Researcher: The surface this binder covers spans loops and helices on an archaeal NifU family SUF system FeS assembly protein.

The target sequence is MSWTYNDEVMDRYQNPVKNGRMDNCDIKIDEASTTCGDKVVLYIKTNGNKIEDMRWEGDGCILSVVSTDLFCENSIGKEIRSIKETDDLAFVENFPVKISPGRINCVLLPLRAFRRGAKEK

The starting minibinder, 89 residues long, is HERSRAEELDEELLEELEEYIIEKARQFLRWMSKGRRKHKMSRNNIYYFFYDIAYDFVEENGLDEEALEELRERFRELIEEIFRRFRRR

Structure prediction before any mutation:
């Protein structure tokens, strides 16, 4: 049974792979979380309308950190519009563990920040 | 008829939940003591860890939000003890 915490989630929390600033980014999204007191900055490098690389800085609850790191990794190669159009429920359902209703906003943090801050042409 | 979903809880089931919480708390302490983030433990991470356990129990047993709050209250001291252990040097 995959509930909220397992070795995989906690390993990602302890050892994120996209955590760090990006000095040569094309888009910087400096957004505060509305749910857990989390603070996240997204750094986005684009190639046309596609994501070339994405990194993040900040701190937050375990689920915000894990979701943000996964979001950065999984967004590479995707179009900005495609990411912005991702359904909230579909995004949450693709998270690697079950999420209680009280944690949904933590998981949605990076997607919502991207929608608000990533400009289309 | 108004409730009380918490009053419907079997004492045996509550004891099983307490044992489960203690087991998971030990595992949580182990996770939080390693890796790059071992020194950035926060009260919110501890709070949400136990919130998630209580929510899963309430959901699996068909209980409501009132029962969730009562379970959180019942285990408040356990949560505070876990937090105190992480604040010790």
């Amino acid at each position: 049974m995959s509930w909220t915490y397992n070795d995989e989630v906690m390993d990602r929390y302890q050892n994120p792979v996209k955590n760090g600033r990006m000095d040569n980014c094309d888009i910087k999204i400096d957004e505060a979380s509305t749910t857990c007191g989390d603070k996240v900055v997204l750094y986005i490098k684009t190639n046309g309308n596609k994501i070339e690389d994405m990194r993040w800085e900040g701190d937050g609850c375990i689920l915000s950190v894990v979701s943000t790191d996964l979001f950065c990794e999984n967004s590479i190669g995707k179009e900005i519009r495609s990411i912005k159009e991702t359904d909230d429920l579909a995004f949450v359902e693709n998270f690697p563990v079950k999420i209680s209703p009280g944690r949904i906003n933590c998981v949605l943090l990076p997607l919502r920040a991207f929608r608000r801050g990533a400009k289309e042409k | 008829h108004e409730r009380s979903r918490a009053e419907e809880l079997d004492e045996e089931l509550l004891e099983e939940l307490e044992e489960y919480i203690i087991e998971k708390a030990r595992q949580f302490l182990r996770w939080m003591s390693k890796g790059r983030r071992k020194h950035k433990m926060s009260r919110n991470n501890i709070y949400y860890f136990f919130y998630d356990i209580a929510y899963d129990f309430v959901e699996e047993n068909g209980l409501d939000e009132e029962a969730l709050e009562e379970l959180r209250e019942r285990f408040r001291e356990l949560i505070e003890e876990i937090f105190r252990r992480f604040r010790r040097r």

How are replacements in the binder judged?

Modeller: Each design is built from, and compared with, the best so far, called the reference. All structures and binding outcomes here are computed, not measured.

Researcher: Take K to M at position 34, Y to S at 51 and I to F at 53. Loop residue K34 grazes target Q14; in helix 2, Y51 rests against target G102 and R103, and I53 against W3. Would this likely compromise the binder's hold?

Modeller: Yes, likely compromising it. No reliable pose emerges, but serine may leave a gap where the ring sits, and phenylalanine may crowd target W3.

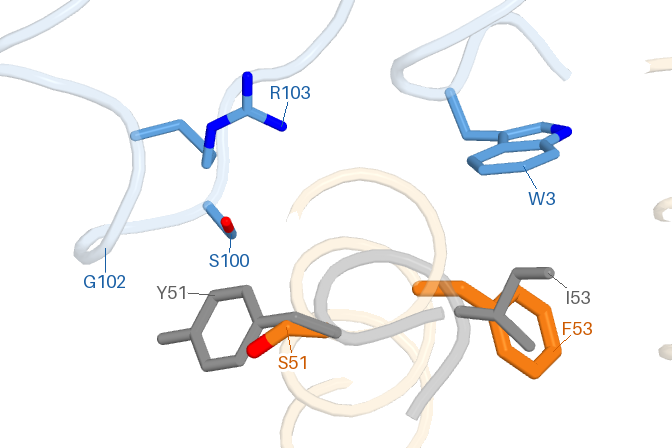
Binder I53 to F and Y51 to S, overlaid on the reference pose near target W3 and R103, with old side chains gray, new ones orange and target residues blue. Each close-up shows one of several predicted models, with close polar atoms joined by dashes; only those that persist from model to model count as bonds in the text.

Researcher: Consider Y to L at 51, D to Y at 52 and E to V at 60. Beside Y51, D52 hydrogen-bonds to target Y5 and S100 and salt-bridges R103; E60 has no steady partner. Does this raise, lower or preserve binding?

Modeller: It lowers predicted binding sharply. The placement is uncertain, though tyrosine at 52 cannot supply the charge that pairs with target R103, a plausible cause.

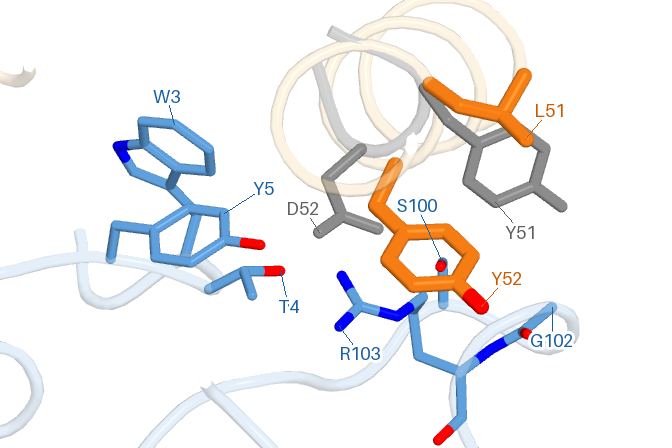
Binder D52 to Y and Y51 to L, overlaid near target Y5, S100 and R103.

Researcher: Does K to A at 24, with N to D at 45, cost any binding? K24 in helix 1 touches target W3; N45 in helix 2 hydrogen-bonds to target Y13 and the I62 backbone.

Modeller: No cost is predicted, and the reference stays. A24 only brushes target M1, and D45 target G60 and C61, so the old contacts seem dispensable.

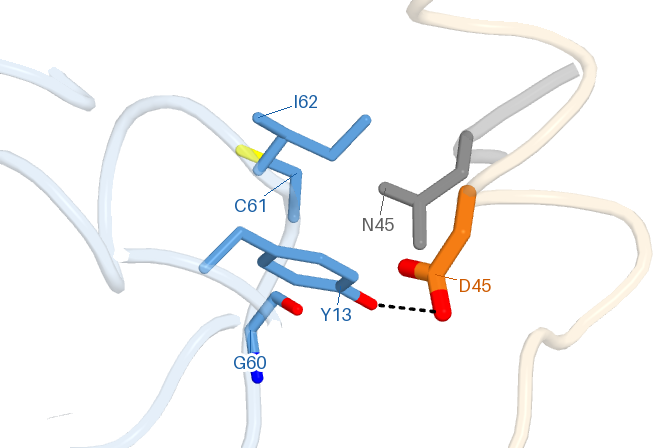
Binder N45 to D, near target Y13, G60, C61 and I62.

Researcher: Now W to L at 31, R to I at 37 and D to W at 52. W31 in helix 1 lies against target Y5, N6 and M10 and hydrogen-bonds to D7. Loop residue R37 bonds to the target's Y13 backbone, and D52 pairs with target R103. Is this an improvement?

Modeller: No, a predicted step backward, without a dependable pose. All three side chains give up polar interactions, so any could be responsible.

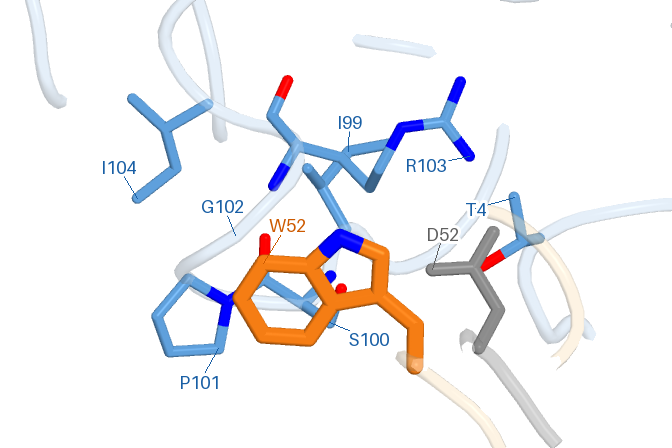
Binder D52 to W, overlaid near target T4, S100 and R103.

Researcher: Would Y to F at 20, R to L at 36 and Y to E at 48 weaken the hold? Y20 skims target W3, R36 skims Q14 and N15, and Y48, in helix 2, meets target C36 and R103.

Modeller: Unlikely; the hold probably stays the same, as does the reference. F20 settles against target W3 and E48 salt-bridges R103, but binder K24 and F49 leave W3, perhaps cancelling the gains.

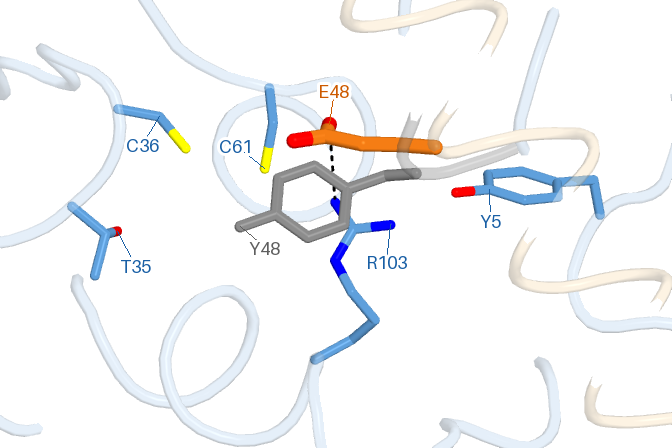
Binder Y48 to E, near target C36 and R103.

Researcher: Indicate what W to Y at 31 and K to E at 38 do to binding. W31 engages target D7 and M10; K38 has no lasting contact.

Modeller: They preserve predicted binding, leaving the reference unchanged. Y31 still touches target M10 and hydrogen-bonds to D7, while E38 stays free. An aromatic ring bearing a hydrogen-bond donor appears able to stand in for tryptophan.

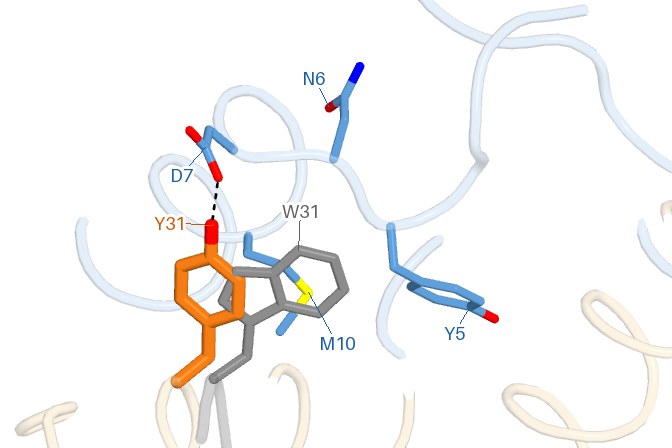
Binder W31 to Y, near target D7 and M10.

Researcher: Is there a cost to F to I at 28, W to R at 31 and R to F at 37? F28 covers target I62, W31 covers M10, and R37 lies along Y13 and Q14.

Modeller: Yes, a large predicted loss. With no trustworthy pose, I can only infer that losing two rings from helix 1 and the loop's arginine disrupts packing and hydrogen bonding.

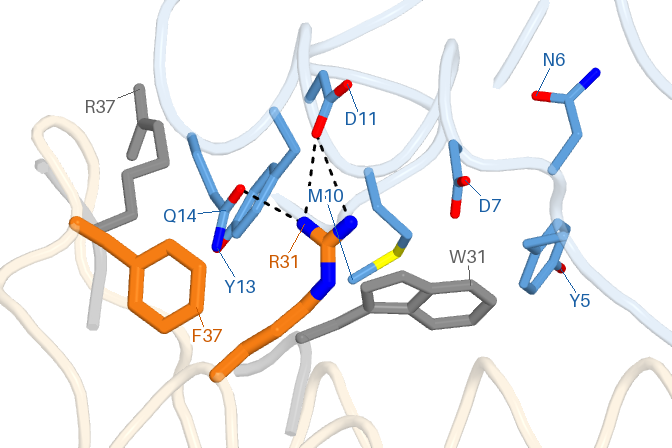
Binder W31 to R and R37 to F, near target D7, M10, Y13 and Q14.

Researcher: Do W to D at 31, F to E at 49 and Y to W at 55 improve on the reference? W31 bonds to target D7, F49 touches target W3 and Y5, and Y55 touches S100 and P101.

Modeller: No, the prediction is a long step backward, with the pose unresolved. Aspartate may repel target D7, and glutamate probably suits the aromatic patch poorly.

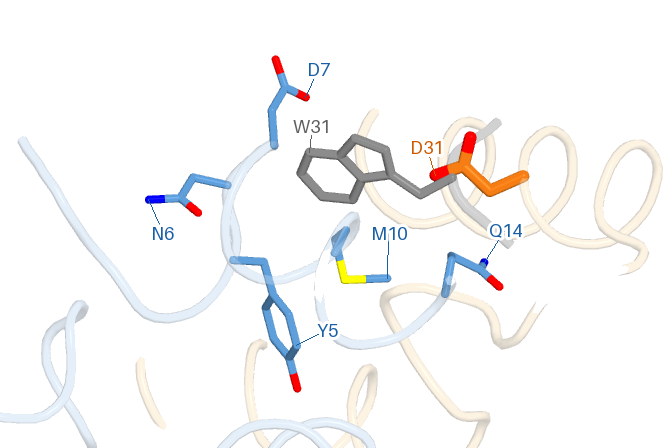
Binder W31 to D, overlaid near target D7 and M10.

Researcher: Would W to L at 31, R to M at 36 and Y to E at 48 compromise the hold? Their respective target contacts include D7, a light touch on Q14, and R103.

Modeller: Yes, probably, and no clear pose forms. An earlier design tolerates E48 and a hydrophobic residue at 36, so suspicion falls on L31, which lacks both ring and donor.

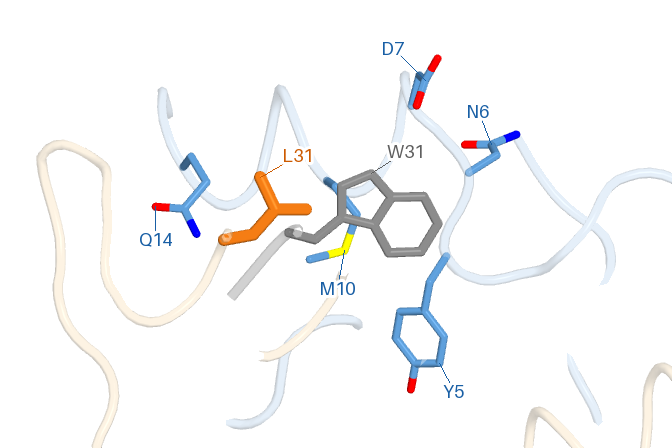
Binder W31 to L, near target Y5, D7 and M10.

Researcher: Do F to E at 28, W to F at 31 and R to V at 37 raise, lower or preserve binding? The originals meet target I62, D7 and Y13, respectively.

Modeller: They lower it greatly in the prediction, leaving the arrangement uncertain. A charge facing hydrophobic target I62 could hurt, as could the missing side-chain donors at 31 and 37.

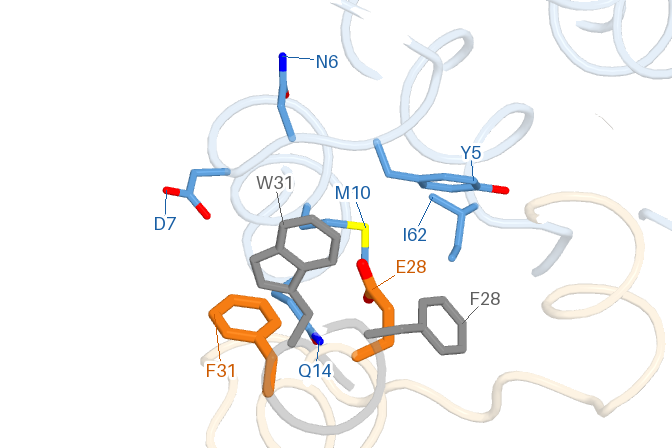
Binder W31 to F and F28 to E, overlaid near target D7, M10 and I62.

Researcher: Does R to Y at 37, with Y to H at 51, cost anything? R37 contacts target Y13 and Q14, and Y51 target G102 and R103.

Modeller: Yes, binding is predicted to fall. No pose is convincing, but tyrosine may miss arginine's bond to the target backbone, and histidine offers less packing surface.

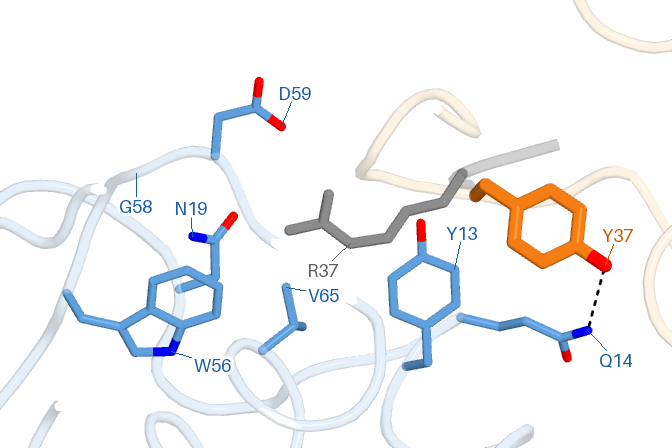
Binder R37 to Y, near target Y13, Q14 and D59.

Researcher: Is N to E at 45, with Y to F at 55, an improvement? N45 bonds to target Y13 and I62; Y55 leans on target S100 and P101.

Modeller: No, it is predicted to be roughly equal, so the reference stands. E45 touches target C61 and keeps the I62 backbone bond, while F55 loses steady contact. A new bond from binder H39 to target Y13 may compensate.

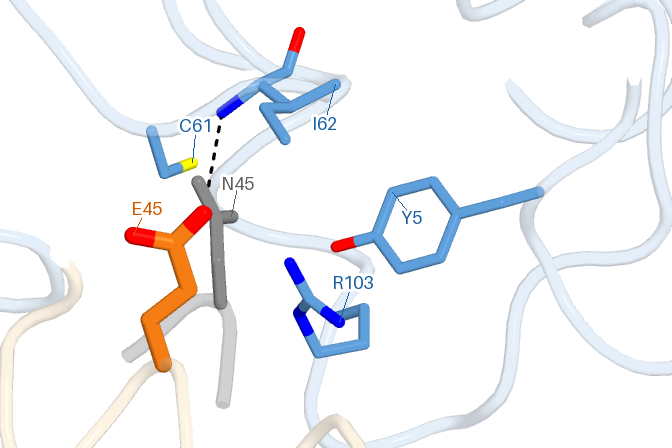
Binder N45 to E, overlaid on the new pose near target C61 and I62.

Researcher: Would G to K at 35, K to L at 38 and E to L at 60 loosen the hold? G35 grazes target Q14; the others lack steady contacts.

Modeller: Yes, likely severely, with no settled pose. The contacts do not explain this. Glycine may permit a loop conformation that lysine resists, but that replacement is not isolated.

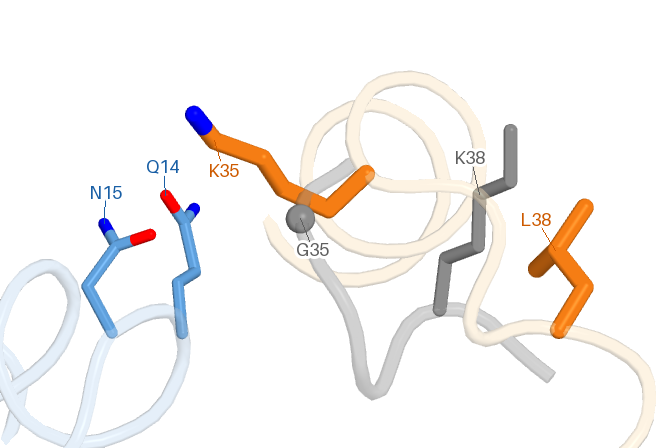
Binder G35 to K and K38 to L, near target Q14 and N15.

Researcher: Indicate the effect of Q to F at 27, N to D at 45 and Y to D at 48. Q27 in helix 1 brushes target D7, N45 bonds to target Y13 and I62, and Y48 meets C36 and R103.

Modeller: They raise predicted binding, and all three enter the new reference. F27 lies against target N6 and D7, D48 salt-bridges R103, and D45 has no steady partner. Binder W31 trades packing against target Y5 and N6 for D7 and D11. Added packing and charge pairing may act together, since the earlier design with E48 forms that bridge without a gain.

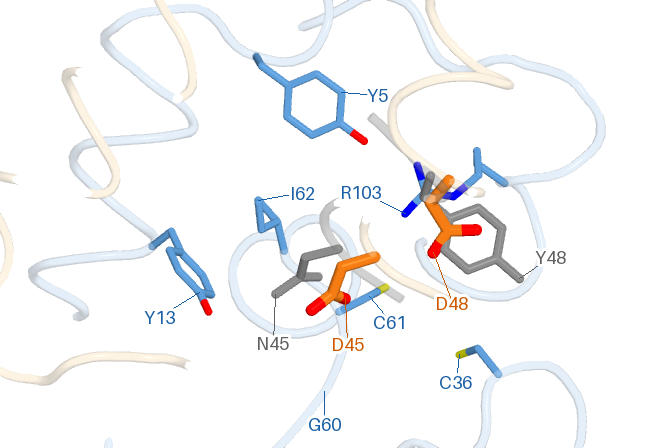
Binder Y48 to D and N45 to D, near target Y13, I62 and R103.

Researcher: Do F to L at 27 and D to Y at 48 cost anything? F27 covers target N6 and D7, and D48 pairs with R103.

Modeller: Yes, predicted binding drops. L27 merely skims target W3, and Y48 touches R103 without a salt bridge. Binder D56 also loses its bridge to target K98. Reduced packing and charge pairing could both contribute.

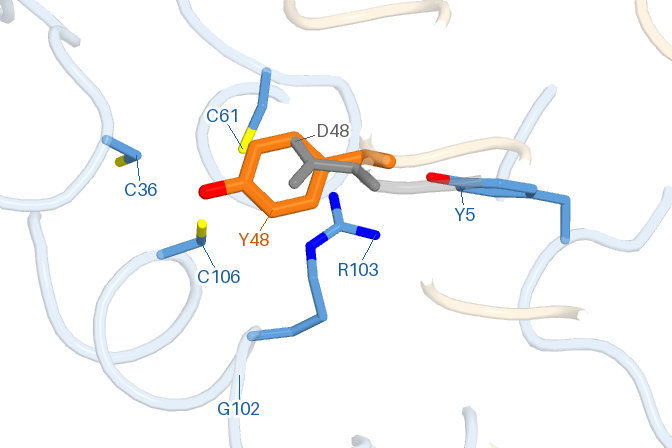
Binder D48 to Y, near target C36 and R103.

Researcher: Do K to R at 34 and M to P at 41 improve on the reference? Neither loop residue steadily touches the target.

Modeller: Yes, a predicted improvement, and both carry forward into the reference. R34 makes a backbone hydrogen bond with target Q14. P41 has no steady contact but may stiffen the loop; their contributions cannot be separated.

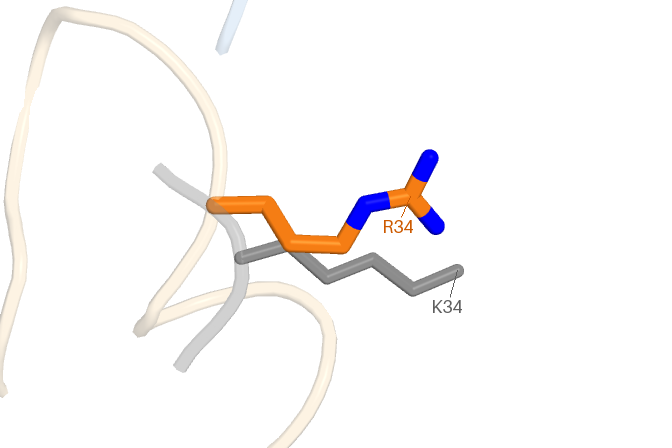
Binder K34 to R, with no target residue close enough to draw.

Researcher: Would W to F at 31, I to V at 53 and D to F at 56 compromise the hold? W31 engages target D7, M10, D11 and Q14; the other two touch target W3.

Modeller: Yes, probably by a wide margin. The pose shifts: F31 touches target M10 and Q14 without bonding to D7, V53 keeps W3, and F56 spreads over W3 and K98 to S100. Binder F27 leaves target N6 and D7. The missing donor or the bulk at 56 may be responsible.

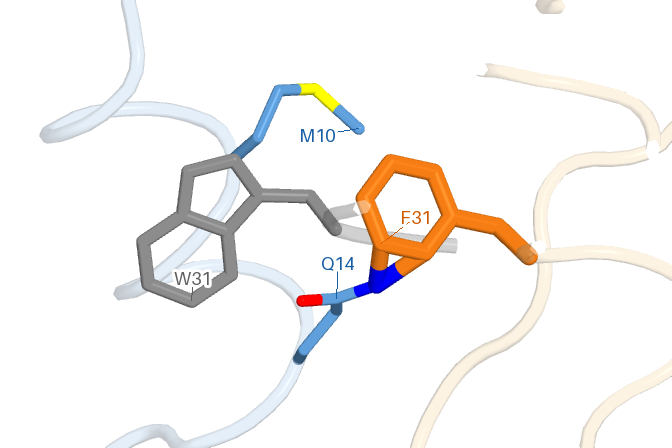
Binder W31 to F, overlaid on the new pose near target M10 and Q14.

Researcher: Do R to A at 37, D to F at 56 and E to D at 81 raise, lower or preserve binding? R37 now contacts target Y13, Q14, P16 and V65 and salt-bridges D59. D56 touches target W3; E81 in helix 3 has no steady contact.

Modeller: They lower predicted binding steeply. A37 disengages, F56 again spreads toward target K98 to S100, and the pose moves. Its extra packing apparently cannot replace the arginine's network, and may itself displace the binder.

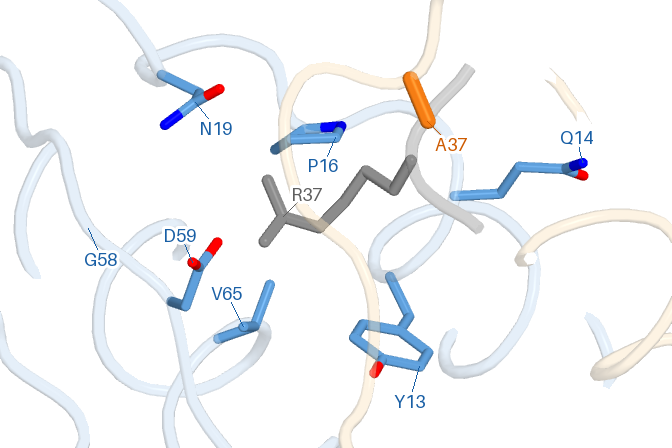
Binder R37 to A, near target Y13, P16, D59 and V65.

Researcher: Does R to A at 37, with H to R at 39, cost binding? R37 has that same network, while H39 lacks a steady partner.

Modeller: Yes, a loss is predicted. A37 only grazes target Q14. R39 reaches target Y13, Q14 and V65 but forms no bridge to D59, so the relocated arginine seems an incomplete substitute.

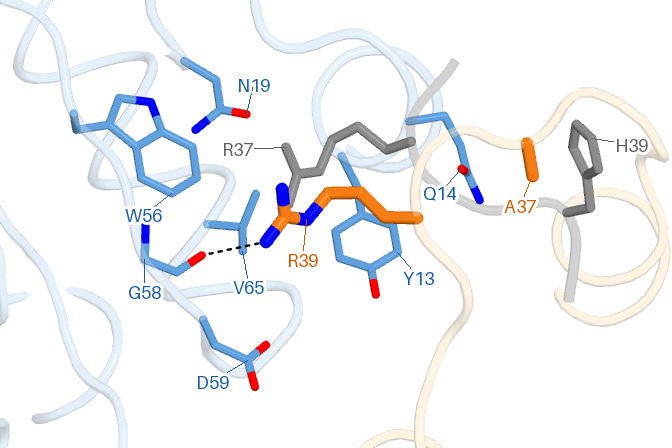
Binder R37 to A and H39 to R, overlaid on the new pose near target Y13, D59 and V65.

Researcher: Which design is best overall?

Modeller: The one carrying F27, R34, P41, D45 and D48. It is predicted to bind far better than the start, with a confidently modelled interface.

Its sequence is HERSRAEELDEELLEELEEYIIEKARFFLRWMSRGRRKHKPSRNDIYDFFYDIAYDFVEENGLDEEALEELRERFRELIEEIFRRFRRR

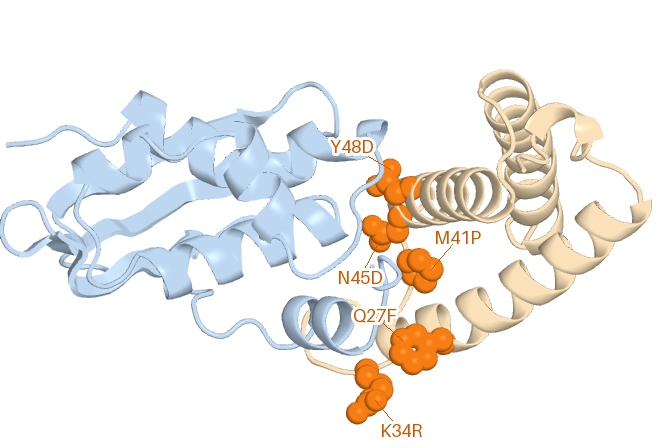
The final complex, with the target pale blue, the binder pale orange and side chains differing from the start as orange spheres.

Researcher: What does this target want from a binder?

Modeller: Replacements come in groups, so individual roles are inferred. In helix 1, the predictions favor an aromatic donor at 31, tryptophan or tyrosine, bonding to target D7 and covering M10. Hydrophobic F27, F28 and M32 extend that packing. In the loop, they favor arginine at 37, reaching target Y13 and D59, with G35 retained and R34 and P41 together.

In helix 2, they favor aspartates at 48 and 52 around target R103, tyrosine at 51 beside it, and hydrophobic F49 and I53 against target Y5 and W3. Binder positions 24, 36 and 45 appear more forgiving.

They disfavor designs that strip the ring or donor from 31, remove or relocate R37, put acids at 28 or 49, swap D52 for an aromatic residue, or place phenylalanine at 56.